Side-chain recognition between a nanobody and the sulfurtransferase TusA

The starting design was a nanobody of 115 residues, modelled with all three of its binding loops (CDR1, CDR2 and CDR3) against the sulfurtransferase TusA. All structures and effects on binding described here were computed, not measured. Residues are numbered sequentially along each chain rather than by an antibody scheme.

Target sequence: MRHVVDARGSFCPGPITELIKTYRKAQPGDEIELLATDPAAKSDVAAWAAKSKNEVVEVKEEQGYIRIVIRVTPKGG

Starting design: QLQLVESGGGLVQAGGSMRLSCAASRNIDDIVVGWHRQAPGKQRELVAKILFNSILYADSVKGRFTISRDNTKNTVYLQMNSLKVEDTAVYYCAAENLLRPRDYWGQGTQVTVSS

Co-folded model of the target and the binder:
């Protein structure tokens, strides 16, 4: 299942917050697509994915926003 | 379990500066950490919060307060500049784990701004 998180214009405290809230409800094998305008989104998602051992499967800079896709992996701890 | 210890509060003249510290008992890299305050007779309100490089400020403190984090010391700071009497409150450090919703609060530190 793919979850779409449209966090363009969201700053609470940033789009990474909305991604993590969606991840809490996601199942292993799901994908989460984050749409963000905050320039910190790319580095924040990368740092979070590394720590949580989830896979970043796409990072694409669109016109005026960034699209990031992660794949939820089985819990590694 | 996460313990939070605030320090740095006290009495300061209007227009002055003060820095609050919040030391966490364990790694907080992936936890939302922030400051809330409660003035006499008012509801507790968010001041600022930080997760990774993402930061949110309350409108009333934008441009005057700066939240920052030192992950090597598991500590979050609130630098408060251009202080006003209206900033007088008990300031609480708070943490929120978004994966396993549970709030953690410090005991609070008093900040008093005199005219």
């Amino acid at each position: 299942m793919r979850h779409v998180v449209d966090a363009r214009g969201s700053f609470c405290p940033g789009p990474i917050t909305e991604l993590i809230k969606t991840y809490r409800k996601a199942q292993p094998g799901d994908e989460i697509e984050l749409l963000a305008t905050d320039p910190a989104a790319k580095s924040d998602v990368a740092a979070w994915a590394a720590k949580s051992k989830n896979e970043v499967v796409e990072v694409k800079e669109e016109q005026g926003y960034i699209r990031i896709v992660i794949r939820v992996t089985p819990k590694g701890g | 379990q996460l313990q939070l210890v605030e320090s740095g509060g006290g009495l300061v003249q209007a227009g002055g500066s003060m820095r609050l510290s919040c030391a966490a008992s364990r790694n907080i890299d992936d936890i939302v950490v922030g400051w809330h305050r409660q003035a006499p007779g008012k509801q507790r309100e968010l001041v600022a919060k930080i997760l990774f490089n993402s930061i949110l400020y309350a409108d009333s403190v934008k441009g005057r307060f700066t939240i920052s984090r030192d992950n090597t010391k598991n500590t979050v700071y609130l630098q408060m500049n251009s202080l006003k009497v209206e900033d007088t409150a008990v300031y609480y450090c708070a943490a929120e784990n978004l994966l396993r919703p549970r709030d953690y609060w410090g005991q609070g530190t008093q900040v008093t701004v005199s005219s």

CDR1 gathered around the target's Lys51, which made a hydrogen bond with Asn27, formed a salt bridge with Asp29 and rested against Asp30. In CDR2, Lys49 and Leu56 covered a target loop at Cys12 and Pro13. The binder's Leu51 touched target Ile16, while its Phe52 lay among the target's helical residues Ile16, Asp44, Ala47 and Trp48. Next along CDR2, Asn53 and Ser54 hydrogen-bonded to target Asp44. CDR3 laid Leu98, Leu99 and Pro101 along the target helix from Thr17 to Arg24. This design was the first to serve as the current lead, from which each mutant was made and against which it was judged.

1. The first mutant changed leucine 99 to arginine in CDR3, where the leucine had rested on the target's Ile20 and Tyr23. It was predicted to bind far worse and was set aside. No reliable pose emerged, but a charged group was probably a poor replacement for hydrocarbon on this largely nonpolar patch.

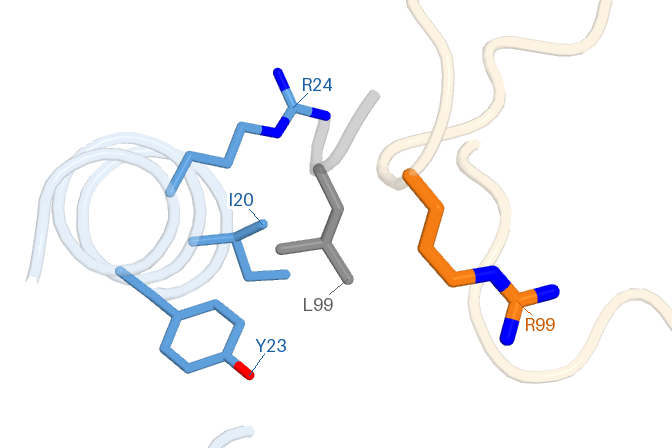
Leucine 99 to arginine, with the old side chain in gray, the new one in orange and the target's Ile20, Tyr23 and Arg24 in blue. Dashes in these pictures mark polar contacts in a single prediction; a bond that most other predictions lack is treated as absent in the text.

2. Editing isoleucine 50 to valine shortened a CDR2 residue that only grazed target Pro13. Predicted binding was about the same, and the current lead stayed. Valine made no lasting target contact, although the binder's Leu98 gained a backbone hydrogen bond to target Arg24. The missing methyl group had apparently contributed little.

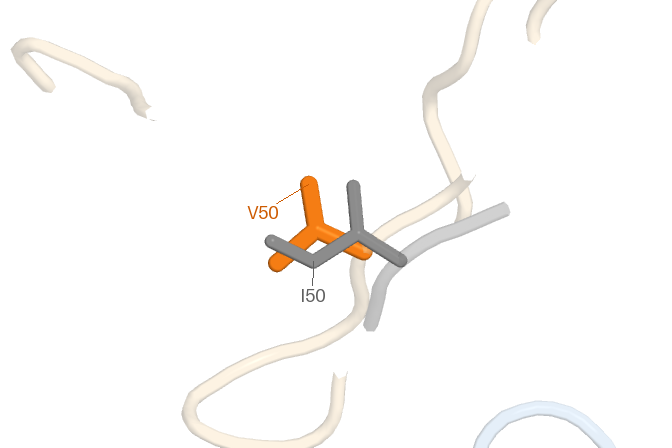
Isoleucine 50 to valine, with no target residue near enough to be drawn.

3. In CDR3, proline 101 to arginine replaced a ring that lay against target Arg24. This mutant was expected to be a stronger binder and became the current lead. Arginine also lay against Arg24, despite their like charges. The binder's Leu98 gained a backbone hydrogen bond to that target residue, while its Leu99 lost contact with target Ile20. Removing proline may have let the loop settle more comfortably, but the same hydrogen bond had brought no benefit in mutant 2, so the contacts did not fully explain the gain.

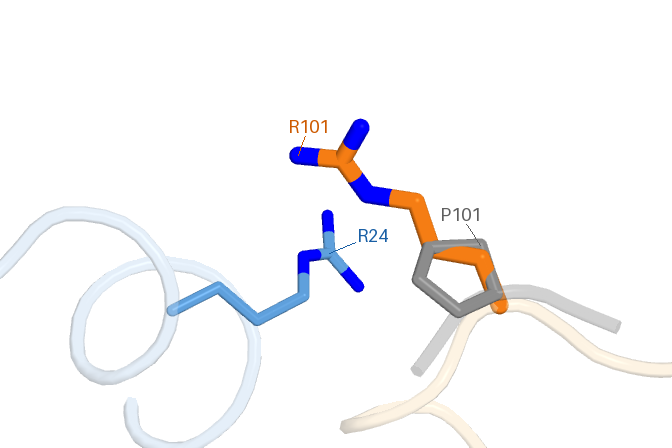
Proline 101 to arginine, beside the target's Arg24.

4. Changing arginine 101 to tyrosine exchanged the positive side chain beside target Arg24 for a neutral aromatic one. The mutant was predicted to bind worse, so arginine was kept. Tyrosine still touched Arg24, and the binder's Val32 and Leu99 picked up target Pro13 and Ile20, respectively. These contacts did not account for the decline; the position may have preferred a flexible or positive side chain to a ring.

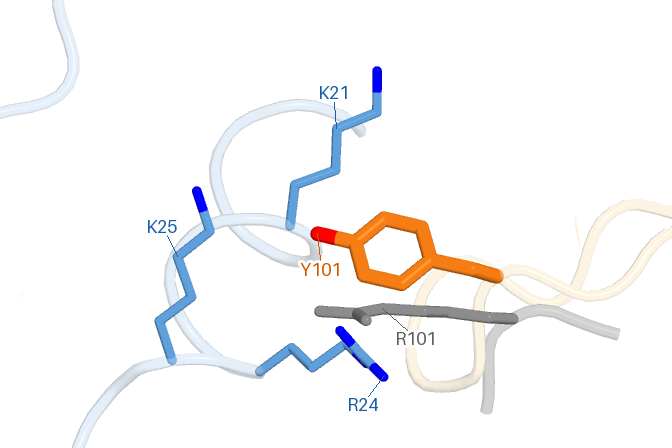
Arginine 101 to tyrosine, with the target's Lys21, Arg24 and Lys25.

5. Two CDR2 edits came together, phenylalanine 52 to isoleucine and serine 54 to leucine. The phenylalanine had contacted the target's Ile16, Asp44, Ala47 and Trp48, while the serine had touched target Pro13 and hydrogen-bonded to Asp44. A far weaker binder was expected, and neither edit was retained. The complex could not be modelled with confidence. Losing a broad aromatic surface, losing a hydroxyl, or both could have been responsible.

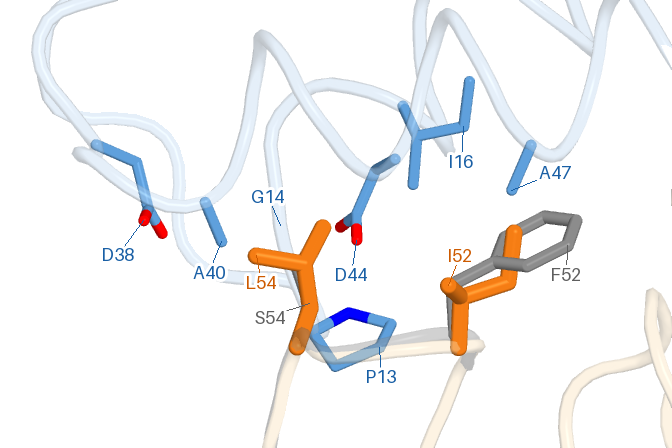
Phenylalanine 52 to isoleucine and serine 54 to leucine, laid onto the earlier design's pose near target Pro13, Ile16, Asp44 and Ala47.

6. Lysine 49 to valine altered a CDR2 side chain that lay across the target's Cys12 and Pro13. The mutant was predicted to bind much worse and was dropped. Its placement on the target was uncertain. Lysine offers a long hydrocarbon stem as well as a charge, and the short, branched valine probably could not reach the same surface.

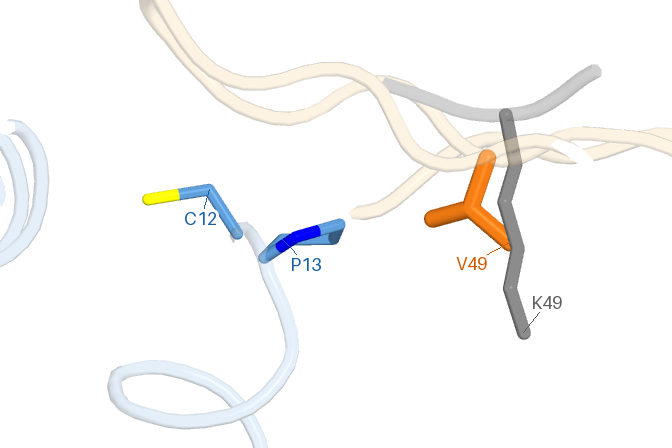
Lysine 49 to valine, next to the target's Cys12 and Pro13.

7. This mutant combined asparagine 27 to glutamate in CDR1 with serine 54 to phenylalanine in CDR2. The asparagine had hydrogen-bonded to target Lys51, and the serine to target Asp44 while touching Pro13. Predicted binding was far worse, leaving the current lead in place. No dependable pose was found. Since glutamate could in principle pair with lysine, the bulky ring at position 54 was the likelier cause, though the edits were not separated.

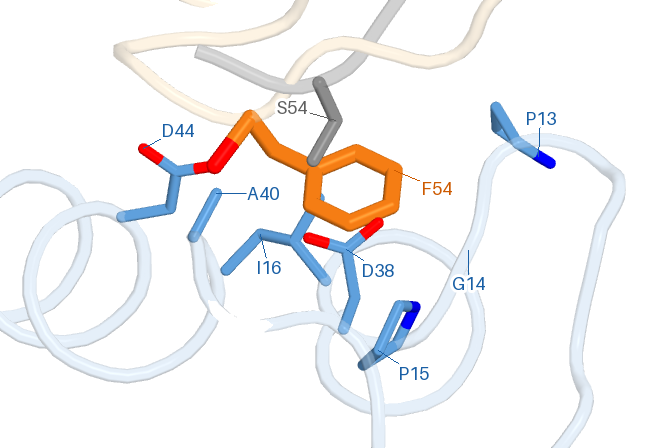
Serine 54 to phenylalanine, among target residues including Pro13, Gly14, Pro15 and Asp44.

8. Editing arginine 101 to lysine kept a long, positive side chain where CDR3 met target Arg24. The mutant was expected to bind about equally well, and arginine remained. Lysine also leaned on Arg24. Taken with the proline and tyrosine results, this suggested that flexibility, reach or positive charge mattered more than arginine's particular head group.

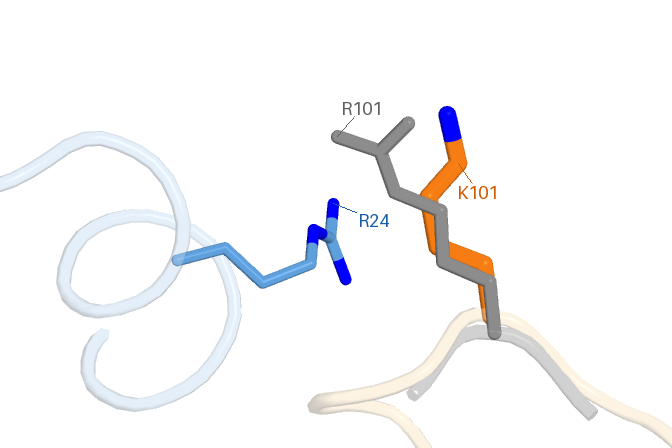
Arginine 101 to lysine, alongside the target's Arg24.

9. Leucine 98 to valine affected a CDR3 residue that touched the target's Thr17 and Ile20 and made a backbone hydrogen bond to its Arg24. The result was expected to be a much weaker binder and was not kept. There was no trustworthy pose to inspect. Valine is nonpolar too, but its shorter reach and branching next to the backbone may have spoiled the fit against the helix.

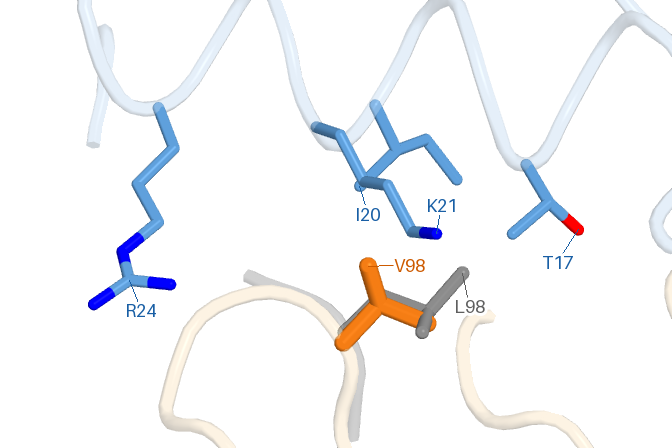
Leucine 98 to valine, with the target's Thr17, Ile20, Lys21 and Arg24.

10. In CDR2, asparagine 53 to glutamate was paired with leucine 56 to valine. In the current lead, the asparagine had a hydrogen bond to target Ser43 and a backbone one to target Asp44, and the leucine covered target Cys12 and Pro13. The mutant was predicted to bind far worse, and both edits were discarded. With no convincing pose, the cause remained open: glutamate may have fitted poorly near the acidic Asp44, or valine may have fallen short of the target loop.

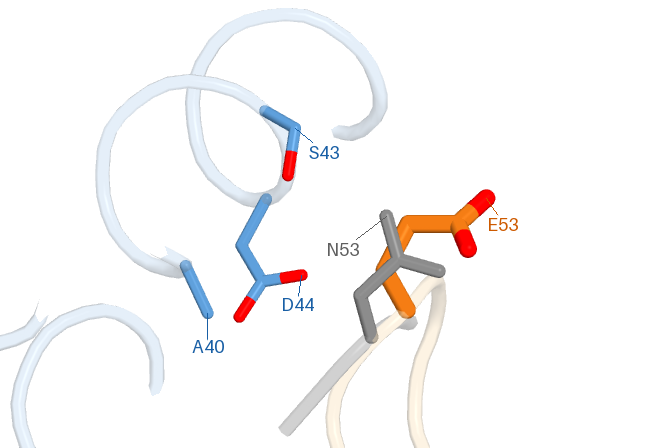
Asparagine 53 to glutamate, near the target's Ala40, Ser43 and Asp44.

11. Asparagine 97 to aspartate added a negative charge at a CDR3 position with no persistent target contact. The mutant was predicted to bind better and took over as the current lead. Aspartate made no steady contact either, though the binder's Val32 now met target Pro13. The benefit was presumably indirect, perhaps through loop shape or longer-range attraction to the target helix bearing Lys21 and Arg24.

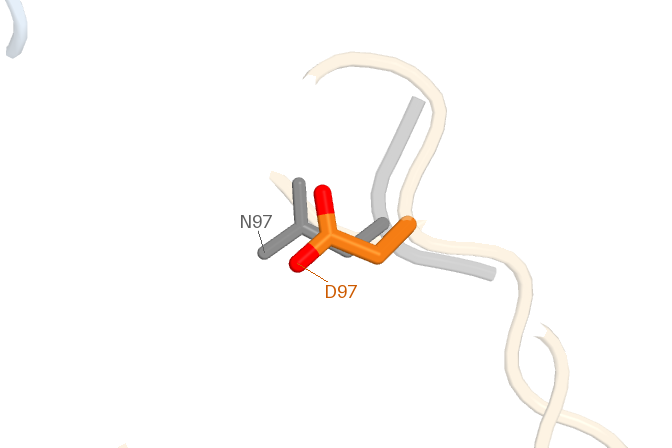
Asparagine 97 to aspartate, with no target residue close enough to appear.

12. Changing valine 32 to phenylalanine enlarged the CDR1 residue that had just come against target Pro13. A far weaker binder was predicted, so valine stayed. The ring still touched Pro13, but the binder's Lys49 lost its contact with target Cys12. The extra bulk probably disturbed the neighbouring fit around this loop.

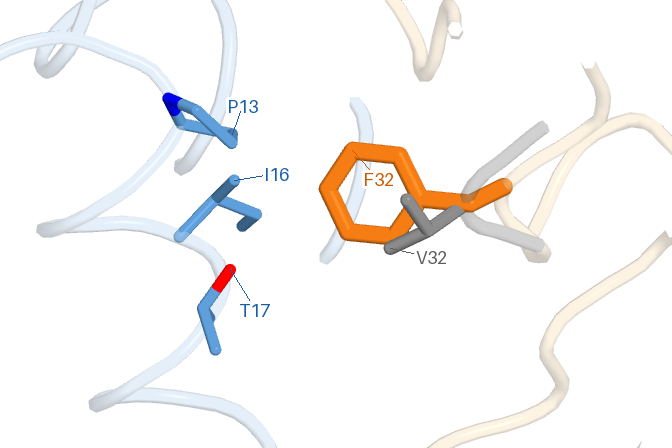
Valine 32 to phenylalanine, with the target's Pro13, Ile16 and Thr17.

13. Serine 54 to methionine replaced the small CDR2 residue that touched target Pro13 and held target Asp44 through both backbone and side-chain hydrogen bonds. This mutant was predicted to bind much worse and was rejected. Methionine lay against the target's Gly14, Pro15 and Ile16, with neither bond to Asp44. The binder's Asp30, Val32 and Asn53 also lost their respective contacts with target Lys51, Pro13 and Ser43. New nonpolar contact apparently could not replace a compact polar fit, consistent with both earlier mutants that enlarged this residue.

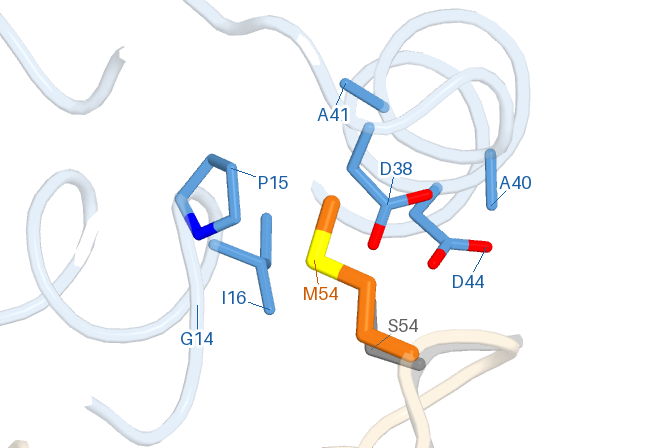
Serine 54 to methionine, among target residues including Gly14, Pro15, Ile16 and Asp44.

14. In CDR1, aspartate 29 to tyrosine replaced the salt-bridge partner of target Lys51. The mutant was expected to be a weaker binder, and aspartate was retained. Tyrosine touched target Ala47 instead, and the binder's Asn27 and Asp30 both let go of Lys51. An added hydrogen bond from binder Asn53 to target Asp44 seemingly did not make up for losing the cluster around the lysine.

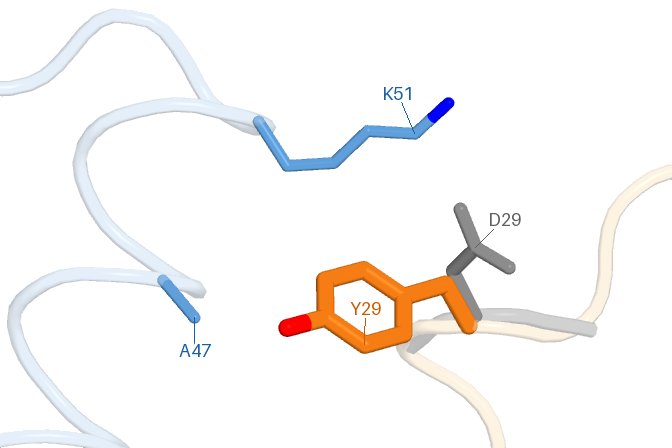
Aspartate 29 to tyrosine, beside the target's Ala47 and Lys51.

15. Asparagine 53 to aspartate put a charge on the CDR2 residue that hydrogen-bonded to the target's Ser43 and Asp44. Predicted binding was essentially unchanged, and the edit was not carried forward. Aspartate kept both bonds while sitting close to the like charge of Asp44. Its similarity in shape to asparagine probably preserved the fit.

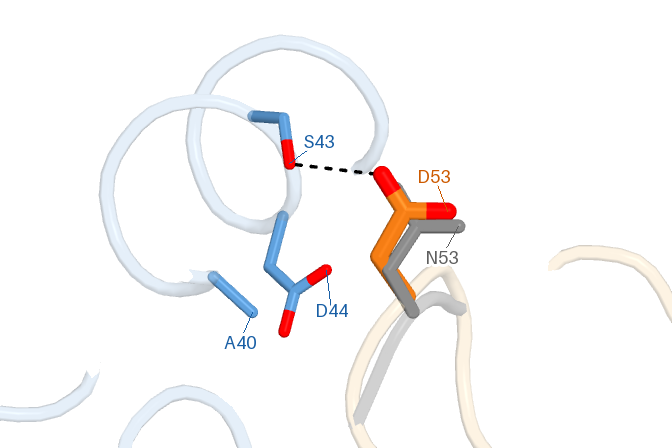
Asparagine 53 to aspartate, with the target's Ala40, Ser43 and Asp44.

16. Isoleucine 50 to proline and asparagine 53 to arginine were made together in CDR2. The isoleucine had only brushed target Pro13, whereas the asparagine had bonded to target Ser43 and Asp44. The mutant was predicted to bind far worse, and the current lead stood. No reliable arrangement was obtained. Proline restricts the backbone and removes an amide hydrogen, so it may have distorted CDR2, although this mutant alone could not distinguish that from an effect of arginine.

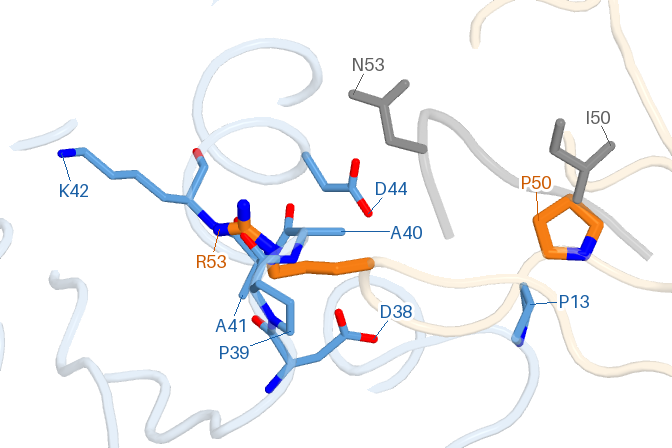
Isoleucine 50 to proline and asparagine 53 to arginine, laid onto the earlier design's pose near target Pro13, Asp38, Ala40 and Asp44.

17. A CDR3 mutant joined leucine 98 to aspartate with arginine 101 to glycine. The leucine had touched target Thr17 and made a backbone hydrogen bond to target Arg24, against which the binder's arginine rested. It was expected to be a far weaker binder, and neither edit survived. Its pose was unresolved. Charge at a nonpolar contact and a loop loosened by glycine were both plausible causes.

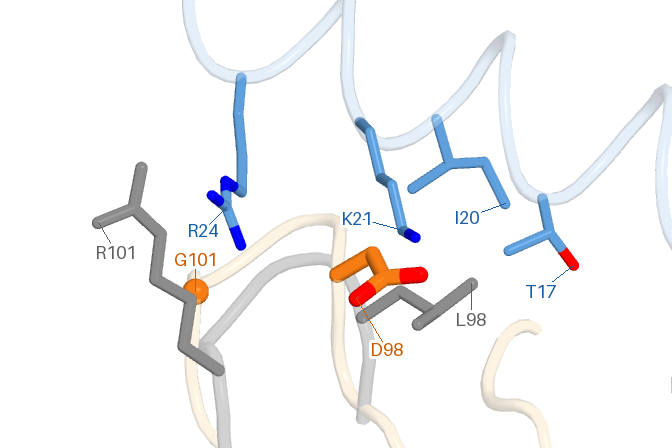
Leucine 98 to aspartate and arginine 101 to glycine, with the target's Thr17, Ile20, Lys21 and Arg24.

18. Leucine 56 to serine placed a small polar residue where CDR2 had covered the target's Cys12 and Pro13. Much worse binding was predicted, and the edit was dropped. Serine reached only Cys12, and the binder's Asp30, Val32 and Lys49 parted from target Lys51, Pro13 and Cys12, respectively. Nonpolar bulk here appeared to help seat the wider interface.

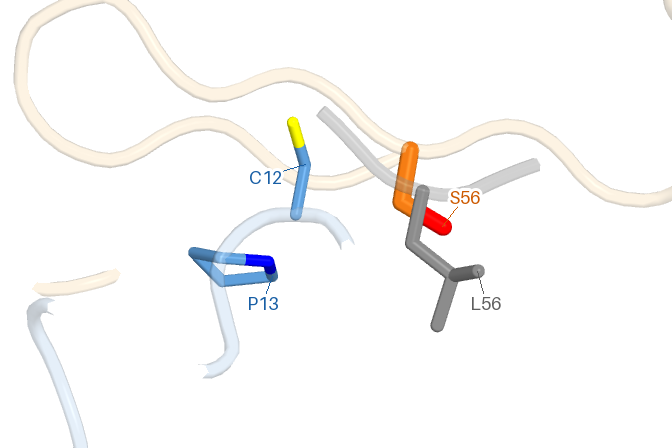
Leucine 56 to serine, next to the target's Cys12 and Pro13.

19. Asparagine 53 to arginine was combined with leucine 56 to phenylalanine in CDR2. The asparagine had bonded to target Ser43 and Asp44, and the leucine had lain over target Cys12 and Pro13. This mutant was predicted to bind better and became the current lead. Arginine kept the backbone bond to Asp44 but not the bond to Ser43, and phenylalanine covered the same two residues as leucine. A broader ring against proline, or positive charge near an acidic surface, may have helped, although no salt bridge appeared and neither edit was tested alone. The result also pointed to proline as the likelier problem in mutant 16.

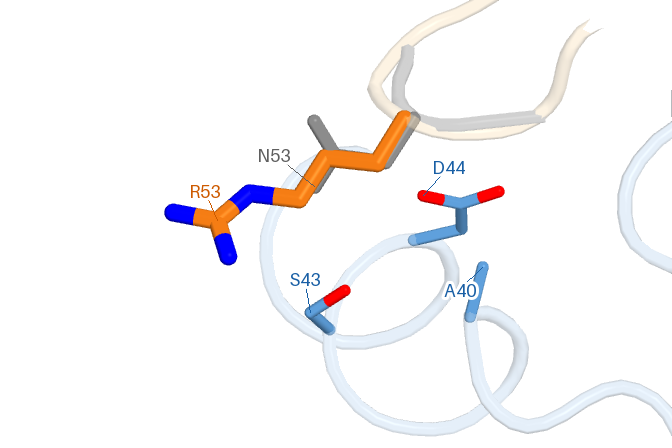
Asparagine 53 to arginine, near the target's Ala40, Ser43 and Asp44.

Mutant 19 was the best design overall. It carried asparagine 53 to arginine, leucine 56 to phenylalanine, asparagine 97 to aspartate and proline 101 to arginine. Its interface was modelled with confidence, and it was expected to be a far stronger binder than the starting design.

Final design: QLQLVESGGGLVQAGGSMRLSCAASRNIDDIVVGWHRQAPGKQRELVAKILFRSIFYADSVKGRFTISRDNTKNTVYLQMNSLKVEDTAVYYCAAEDLLRRRDYWGQGTQVTVSS

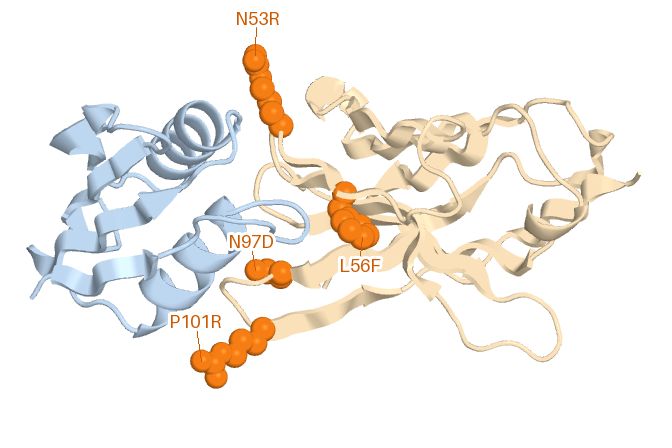
The whole final complex, with the target in pale blue, the binder in pale orange and the side chains that differ from the start as orange spheres.

Against TusA, the predictions favored a closely sized cover for the target loop at Cys12 and Pro13: a long Lys49, a compact Val32, and leucine or phenylalanine at binder position 56. They also favored the binder's small, polar Ser54 bonded to target Asp44, since every mutant with a larger residue there was predicted to bind far worse. The binder's Phe52 made broad contact with the target helices, though it was never edited alone. Binder position 53 was more permissive, accepting aspartate or, alongside Phe56, arginine, with the backbone bond to Asp44 intact.

In the other loops, the predictions favored an acidic Asp29 facing target Lys51, leucines at binder positions 98 and 99 along the target helix, aspartate at 97, and arginine or lysine at 101 despite the nearby target Arg24. The changes to avoid, on this computed evidence, were added bulk at binder positions 32 and 54, shorter side chains at 49, 56 and 98, charge in place of the CDR3 leucines, loss of the salt bridge at 29, a ring at 101, and probably proline at 50.